# Reading an antibody interface, edit by edit

The target is a bacterial Impact N-terminal domain-containing protein: MAIELINPFAVDRGSRYAAASFPVGSEAEFEQGMKELLRPKRFRDADHHIAAYRIMNSDGSLSEYKNDGYRSPSKETGAGVMVLEIMRQKNVMNRCVVVTRWYGGVHLGADRFKHVREAAKAVLDRV

The starting binder is an antibody Fv with heavy and light chains: VH: QITLKESGPTLVKPTQTLTLTCSFSGFGLSVDGLLVGWIRQPPGKALEWLALILFDQPIVHTTSLKTRLTISKDTSKNQVVLTMTNMDPVDTATYYCARVPVRTREDTGGKQIWGQGTTVTVSS VL: ELVLTQPPSVSAAPGQKVTISCSGSSSNFANQNVSWYQQLPGTAPKLLIYDNKKRASGIPDRFSGSKSGTSATLGITGLQTGDEADYYCGTVDPNYNERVFGGGTELTVL

Backbone model:
């Protein structure tokens, strides 16, 4: 599975952000892609994995998923839907986007959502 | 009871623009988590998904037809409209509208509703 | 492009079991989910199976689906004369993000 990865995407007051995307055609491929992304200990140790995907199903339906903190110790409430909305605006199908954050010990306030938006856009622009 | 019905011309000349309307009752287009769209079936051939609309976002899935298709909605009339330009005899088909779900991790993909279809012949 | 191949026709007696195959022309089909539709004469298609093996709402459990590698199968047990129809498999071609259907299989119940 080919994972597009920008690491770091941003470093701000000690906090580090990475952005990843990979193709998904099913929930199983999402789980496989996340397993691969989280194989390095550094990624498993991240504070947030904000994830979203959109899958075009053969039966005409559309599967959408968002998670504010996939298998991570804390959540960034509202970040998952933000990534999903970016994917909708760009008409992105059959991909997953993951924005990963490591805390640097300083709360970023609204800048944390700016980094999430910019990270998601940057990794989607590579594909 | 939820119903969808296709309407529009049954005969169109080559080069003309086809406009088909899907009228529905028993649900509204402002309901989150639903797509409405169009499928066609040429005589004796397989189905072909044309386009769907989610909220105000058109989703055109046929690359070869992308420049010919427009899909829009009229929420006040409970209608979804397909416009297809530059019709050709190969576009002769039965056209269906359908409602399909936006799915989450919940199992909702099995709930879809089709209209009865309308046959469009493209001939001079 | 991904092509789905189905047998043009199959037949079986009432009460028997039949299977309908759907083969993909590309290894990329192995990772794609399959749907199955029934089309009774003169009617709109009806979804039977989605996500390879999940039955759509209102579909009896004598209809089943499976997928292994580049091949998918629709199974129908306890055949009834009312099952006489065309059956289509469908999937997504991941290279073009397009839905594709097989050519269909005509089931005759003898």
């Amino acid at each position: 599975m080919a994972i597009e990865l920008i690491n770091p995407f941003a470093v701000d007051r000690g906090s580090r952000y990475a952005a990843a995307s990979f193709p998904v055609g099913s929930e199983a491929e999402f789980e496989q892609g996340m397993k691969e992304l989280l194989r390095p200990k550094r990624f498993r140790d991240a504070d947030h994995h904000i994830a979203a995907y959109r899958i075009m199903n053969s039966d005409g339906s559309l599967s959408e998923y968002k998670n504010d903190g996939y298998r991570s110790p804390s959540k960034e409430t509202g970040a998952g839907v933000m990534v999903l909305e970016i994917m909708r605006q760009k008409n992105v199908m059959n991909r997953c986007v993951v924005v990963t954050r490591w805390y640097g010990g300083v709360h970023l306030g609204a800048d944390r959502f700016k980094h999430v938006r910019e990270a998601a856009k940057a990794v989607l622009d590579r594909v | 009871q939820i119903t969808l019905k296709e309407s529009g011309p049954t005969l169109v000349k080559p080069t003309q623009t086809l406009t088909l309307t899907c009228s529905f009752s028993g649900f509204g287009l402002s309901v989150d988590g639903l797509l409405v769209g169009w499928i066609r079936q040429p005589p004796g051939k397989a189905l072909e998904w044309l386009a769907l609309i989610l909220f105000d976002q058109p989703i055109v899935h046929t690359t070869s037809l992308k420049t010919r298709l427009t899909i829009s909605k009229d929420t006040s009339k409970n209608q979804v409209v397909l416009t297809m330009t530059n019709m050709d005899p190969v576009d002769t088909a039965t056209y269906y509208c359908a409602r399909v779900p936006v799915r989450t991790r919940e199992d909702t993909g099995g709930k879809q509703i089709w209209g009865q279809g309308t046959t469009v012949t493209v001939s001079s | 492009e991904l092509v789905l191949t189905q047998p043009p026709s199959v037949s079986a007696a009432p009460g028997q079991k039949v299977t309908i195959s759907c083969s993909g022309s590309s290894s990329n089909f192995a990772n794609q989910n399959v749907s199955w539709y029934q089309q009774l004469p003169g009617t709109a298609p009806k979804l039977l199976i989605y996500d390879n093996k999940k039955r759509a709402s209102g579909i009896p459990d004598r209809f089943s689906g499976s997928k292994s590698g580049t091949s998918a199968t629709l199974g129908i047990t306890g055949l009834q004369t009312g099952d006489e129809a065309d059956y289509y498999c469908g999937t997504v071609d991941p290279n073009y993000n397009e839905r594709v259907f097989g050519g269909g299989t005509e089931l005759t119940v003898l």

The site centres on two target strands joined by a turn at Ser58 and Asp59. Heavy CDR-H3 forms backbone hydrogen bonds with target Leu62 and Glu64 and reaches a helix carrying Glu27 and Glu31, while the light chain gathers around the turn.

Numbering is sequential along each chain, and binder residues are marked heavy or light. All structures and binding outcomes here are computer predictions, with nothing measured. Each mutant is built on and compared with the incumbent, the best design so far.

## The CDR3 loops and their neighbours

Does light P94R reduce the binder's affinity for the target? No, predicted affinity increases. Light Pro94, in CDR-L3, has no stable contact, whereas the arginine forms a salt bridge with target Glu29 and rests against Asn94. A long, positive side chain reaching an acidic helix plausibly explains the gain, and light Asn97 also picks up target Met56. This mutant becomes the incumbent.

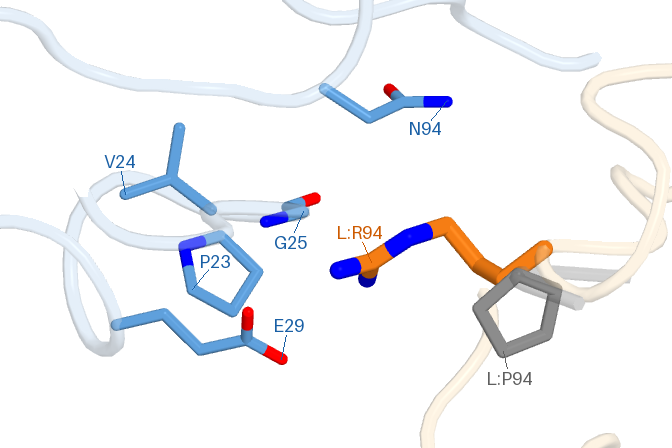
Light P94R near target Glu29 and Asn94, with the old side chain gray, the new one orange and target residues blue. Dashes in these pictures mark polar contacts in a single prediction; the text follows the consensus of the predictions, so the two can differ.

Is heavy P101H + heavy G110R + light N97T likely to make the binder stickier? No, it is predicted to be far less sticky. Heavy His101 keeps the backbone bond to target Leu62 but loses the packing against Ser61, and heavy Arg110 finds no lasting partner. Light Thr97 gives up asparagine's hydrogen bond to target Asn94 and only grazes Met56. Threonine's shorter reach may matter, though the three edits cannot be separated.

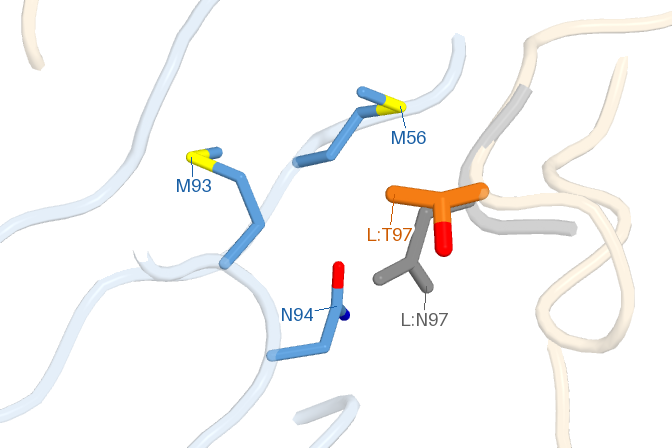
Light N97T beside target Met56, Met93 and Asn94.

## CDR-H2 and the target's turn

Could heavy V60F boost binding? No, modelled binding stays about level. Neither valine nor phenylalanine at this CDR-H2 position makes a persistent contact, so the larger ring apparently adds nothing. The incumbent keeps valine.

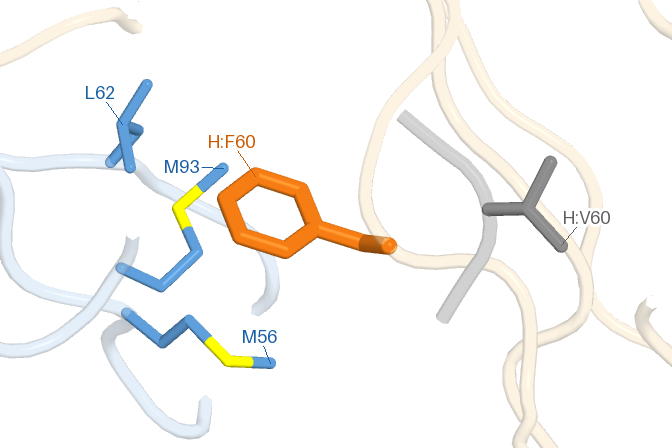
Heavy V60F with target Met56, Leu62 and Met93.

Heavy Q57D + light S35Q + light E98K: keep or toss? Toss, as predicted binding is much worse. The mutant has no reliable bound structure, so only the old contacts offer clues. Heavy Gln57 lies against target Arg88, and light Glu98 just brushes Met56. Light Ser35, in CDR-L1, hydrogen-bonds to target Ser58 and nestles against Asp59. A longer glutamine might crowd that turn, but it is only one of three suspects.

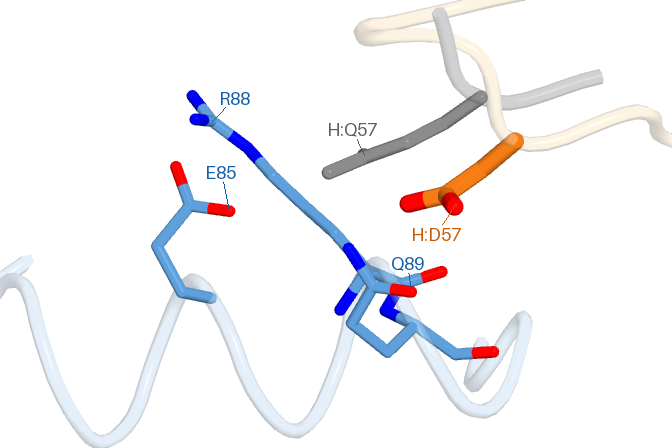
Heavy Q57D, laid onto the incumbent's pose, near target Glu85, Arg88 and Gln89.

## CDR-H3 along the strand

Would you expect heavy V102F to loosen the binder's hold? Yes, the computed hold loosens. Heavy Val102 sits against target Glu64. Phenylalanine keeps that contact and adds target Leu62, while heavy Arg103 gains a hydrogen bond to target Ser61. These contacts don't explain the decline; perhaps a bulky ring fits awkwardly beside the paired backbones. Valine stays.

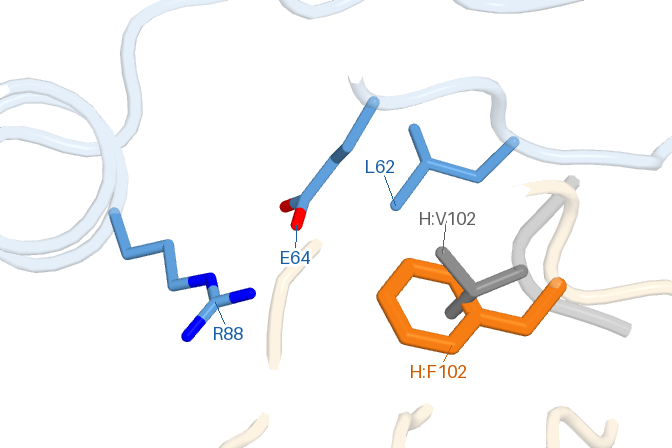
Heavy V102F with target Leu62, Glu64 and Arg88.

Consider heavy R103S + light G90T + light N97Q. Does it raise, lower or preserve binding? It lowers predicted binding sharply. Heavy Ser103 retains the backbone bonds to target Leu62 and Glu64 but loses arginine's packing against Ser61 and Ser63. Light Thr90 presses on target Ser58, which glycine hardly reaches, and light Gln97 loses target Met56 and Asn94.

Some contacts appear elsewhere, but light Arg99 drops its hydrogen bonds to the backbone of target Gly60 and Ser61. The cost may be spread across the site, and the incumbent stands.

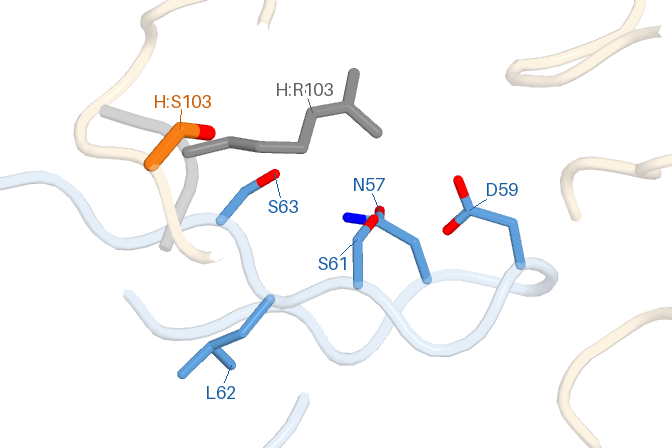
Heavy R103S beside target Asp59, Ser61, Leu62 and Ser63.

Does heavy V102I reduce affinity? No, predicted affinity seems steady. Like phenylalanine, isoleucine touches target Leu62 as well as Glu64, so that extra contact does not track with the outcome. Isoleucine shares valine's compact, beta-branched shape, which suits an extended backbone and may be why it is tolerated. The edit is not carried forward.

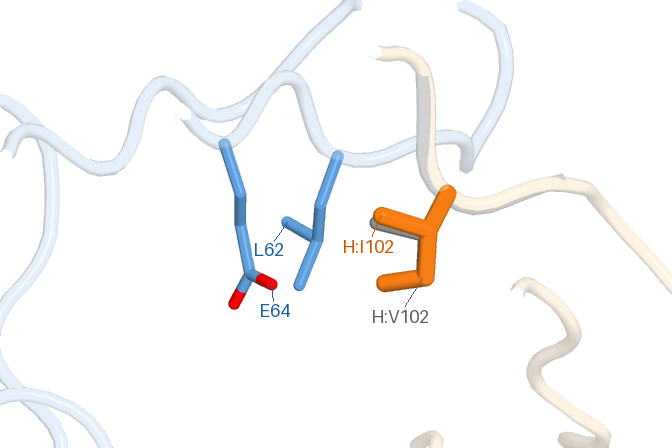
Heavy V102I against target Leu62 and Glu64.

## CDR-L3 and the acidic helix

Is light G90Y + light T91S + light R94S likely to give a stickier binder? No, the prediction is a much weaker one. Light Tyr90 packs against target Ser58 and makes a backbone hydrogen bond to it, while light position 91 still only skims that residue. Light Ser94 touches target Val24 and trades the Glu29 salt bridge for a hydrogen bond.

CDR-L1 gains hydrogen bonds around the helix, but light Val92 and light Asn97 lose target Met56, and the latter also loses Asn94. Removing the charge and adding bulk at the turn could both contribute. None of these edits is kept.

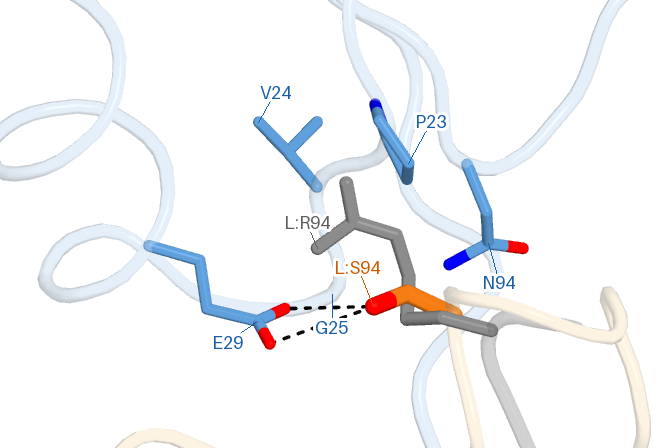
Light R94S near target Val24, Glu29 and Asn94, with the old binder laid onto the new pose.

## Across the heavy-chain loops

Could heavy V31D strengthen binding? No, it is expected to stay roughly level. This CDR-H1 position has no regular target partner as valine or aspartate, so the new charge presumably has nothing to pair with. Light Asn97 slips off target Met56 at no evident cost. The incumbent is unchanged.

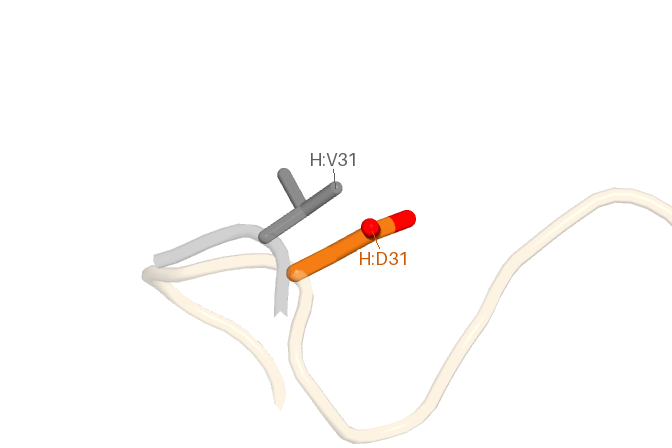
Heavy V31D, with no target residue close enough to draw.

Heavy P58E + heavy V100A + heavy P101R: keep or toss? Keep, because predicted binding improves. Heavy Pro58, in CDR-H2, scarcely meets target Asn91, whereas glutamate packs against it and forms a salt bridge with Arg54. Heavy Ala100 still covers target Gly60 and Ser61. Heavy Arg101 loses proline's packing against target Ser61 but preserves the backbone bond to Leu62.

Nearby contacts shift too: heavy Val102 gains target Leu62, and heavy Gln57 leaves target Arg88. The new charge pair is an attractive explanation, but no mutant isolates it. All three edits enter the incumbent.

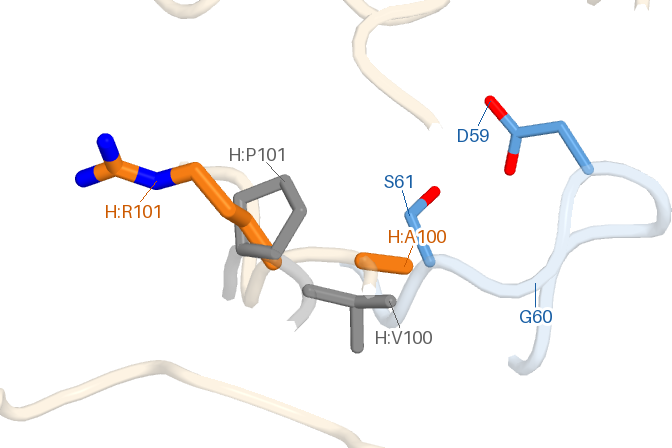
Heavy V100A + heavy P101R beside target Asp59, Gly60 and Ser61.

## CDR-L1, the turn and the helix

Would you expect light Q32L + light N33R + light N97P to loosen the hold? Yes, the modelled hold loosens greatly. Light Leu32 loses glutamine's contact with target Gly25. Light Arg33 engages more than asparagine does, lying against target Ser26 and hydrogen-bonding to Asn57. Light Pro97 keeps target Met93 but loses Met56 and the hydrogen bond to Asn94. Proline lacks a polar side chain and constrains the loop, which may account for part of the drop. The mutant is set aside.

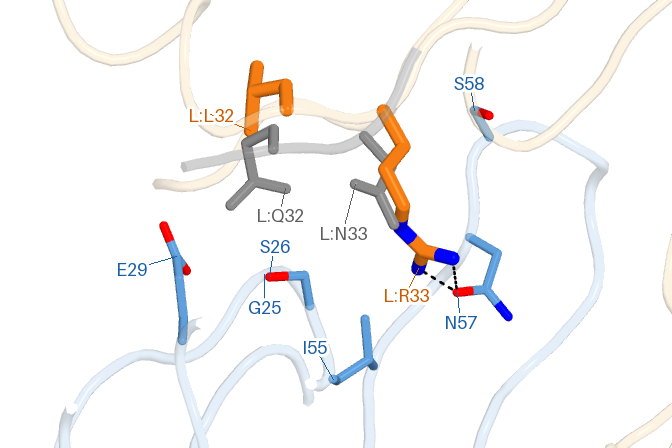
Light Q32L + light N33R near target Gly25, Ser26 and Asn57.

Consider heavy L54N + heavy R105L + light S35D. Does binding rise, fall or hold? It is predicted to fall steeply. No trustworthy binding geometry emerges, so the new contacts are unknown. In the incumbent, heavy Leu54 makes only glancing contact, but heavy Arg105 forms salt bridges with target Glu27 and Glu31 and leans on Tyr53 and Tyr65. Leucine cannot supply that charge. Light Asp35 would also replace a hydrogen-bonding serine with an acid beside target Asp59. Either change could be costly, and the incumbent remains.

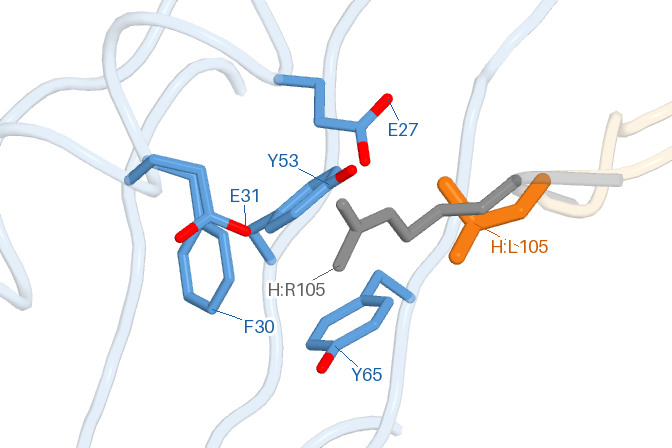
Heavy R105L with target Glu27, Glu31, Tyr53 and Tyr65.

## The strand and its flanks

Does heavy V102I reduce affinity now that its neighbours have changed? No, computed affinity again seems steady. Heavy Val102 already touches both target Leu62 and Glu64 in this incumbent, and isoleucine does the same. Heavy Glu58 gains a contact with target Arg88 without a clear benefit, so valine is retained.

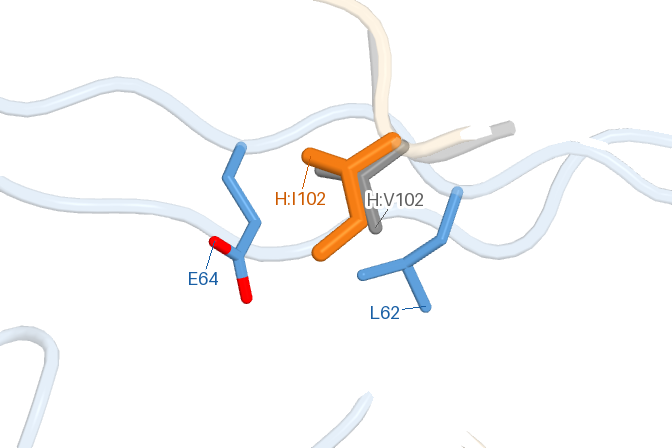
Heavy V102I beside target Leu62 and Glu64.

Is heavy E58Y + heavy R103Q + light G90K likely to make the binder stickier? No, it is expected to be far less sticky, and it cannot be placed on the target with confidence. The heavy edits remove the charges behind two salt bridges: heavy Glu58 with target Arg54, and heavy Arg103 with target Asp59. Light Lys90 adds a long side chain where glycine sits near target Ser58. Lost charge pairing and crowding are both reasonable guesses, and the mutant is dropped.

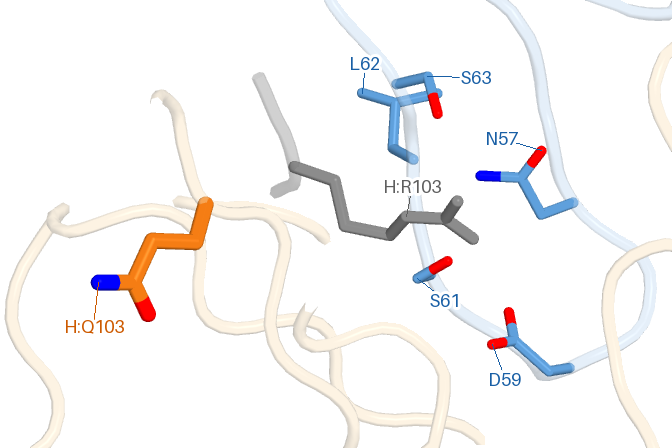
Heavy R103Q, laid onto the incumbent's pose, near target Asp59, Ser61 and Leu62.

## The whole interface

The best design overall carries light P94R + heavy P58E + heavy V100A + heavy P101R. It is predicted to bind better than the start, with a confidently modelled interface.

Its sequence is: VH: QITLKESGPTLVKPTQTLTLTCSFSGFGLSVDGLLVGWIRQPPGKALEWLALILFDQEIVHTTSLKTRLTISKDTSKNQVVLTMTNMDPVDTATYYCARARVRTREDTGGKQIWGQGTTVTVSS VL: ELVLTQPPSVSAAPGQKVTISCSGSSSNFANQNVSWYQQLPGTAPKLLIYDNKKRASGIPDRFSGSKSGTSATLGITGLQTGDEADYYCGTVDRNYNERVFGGGTELTVL

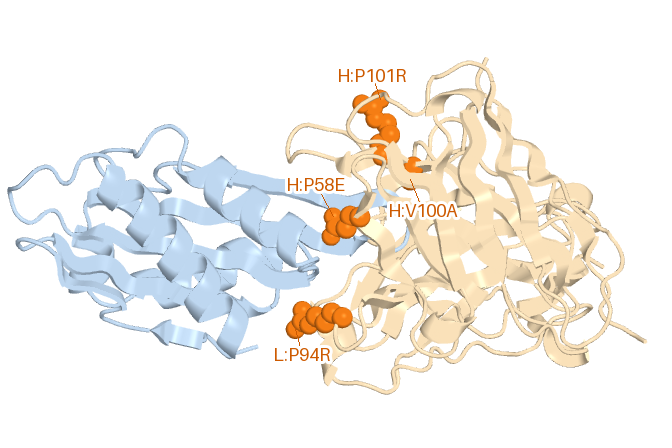
The final complex, with the target pale blue, the binder pale orange and side chains that differ from the start shown as orange spheres.

The predictions favor a binder that pairs backbone with the target's strand and matches the charges around it. Heavy positions 101 and 103 supply the backbone bonds to target Leu62 and Glu64, with valine or isoleucine between them. Light Arg94, facing target Glu29, is the one gain traced to a single edit. Heavy Glu58, Arg103 and Arg105 make the other salt bridges, though their support comes from combined edits.

At the target's turn, the favored designs keep small residues, light Ser35 and light Gly90. They also keep light Asn97, whose amide can hydrogen-bond to target Asn94. Every mutant altering one of these positions fares far worse, always alongside other edits.

The predictions argue against phenylalanine at heavy 102 and, more tentatively, against crowding the turn or removing paired charges. Edits away from the contact surface, at heavy 31 and heavy 60, offer little, and added contacts alone do not guarantee stronger predicted binding.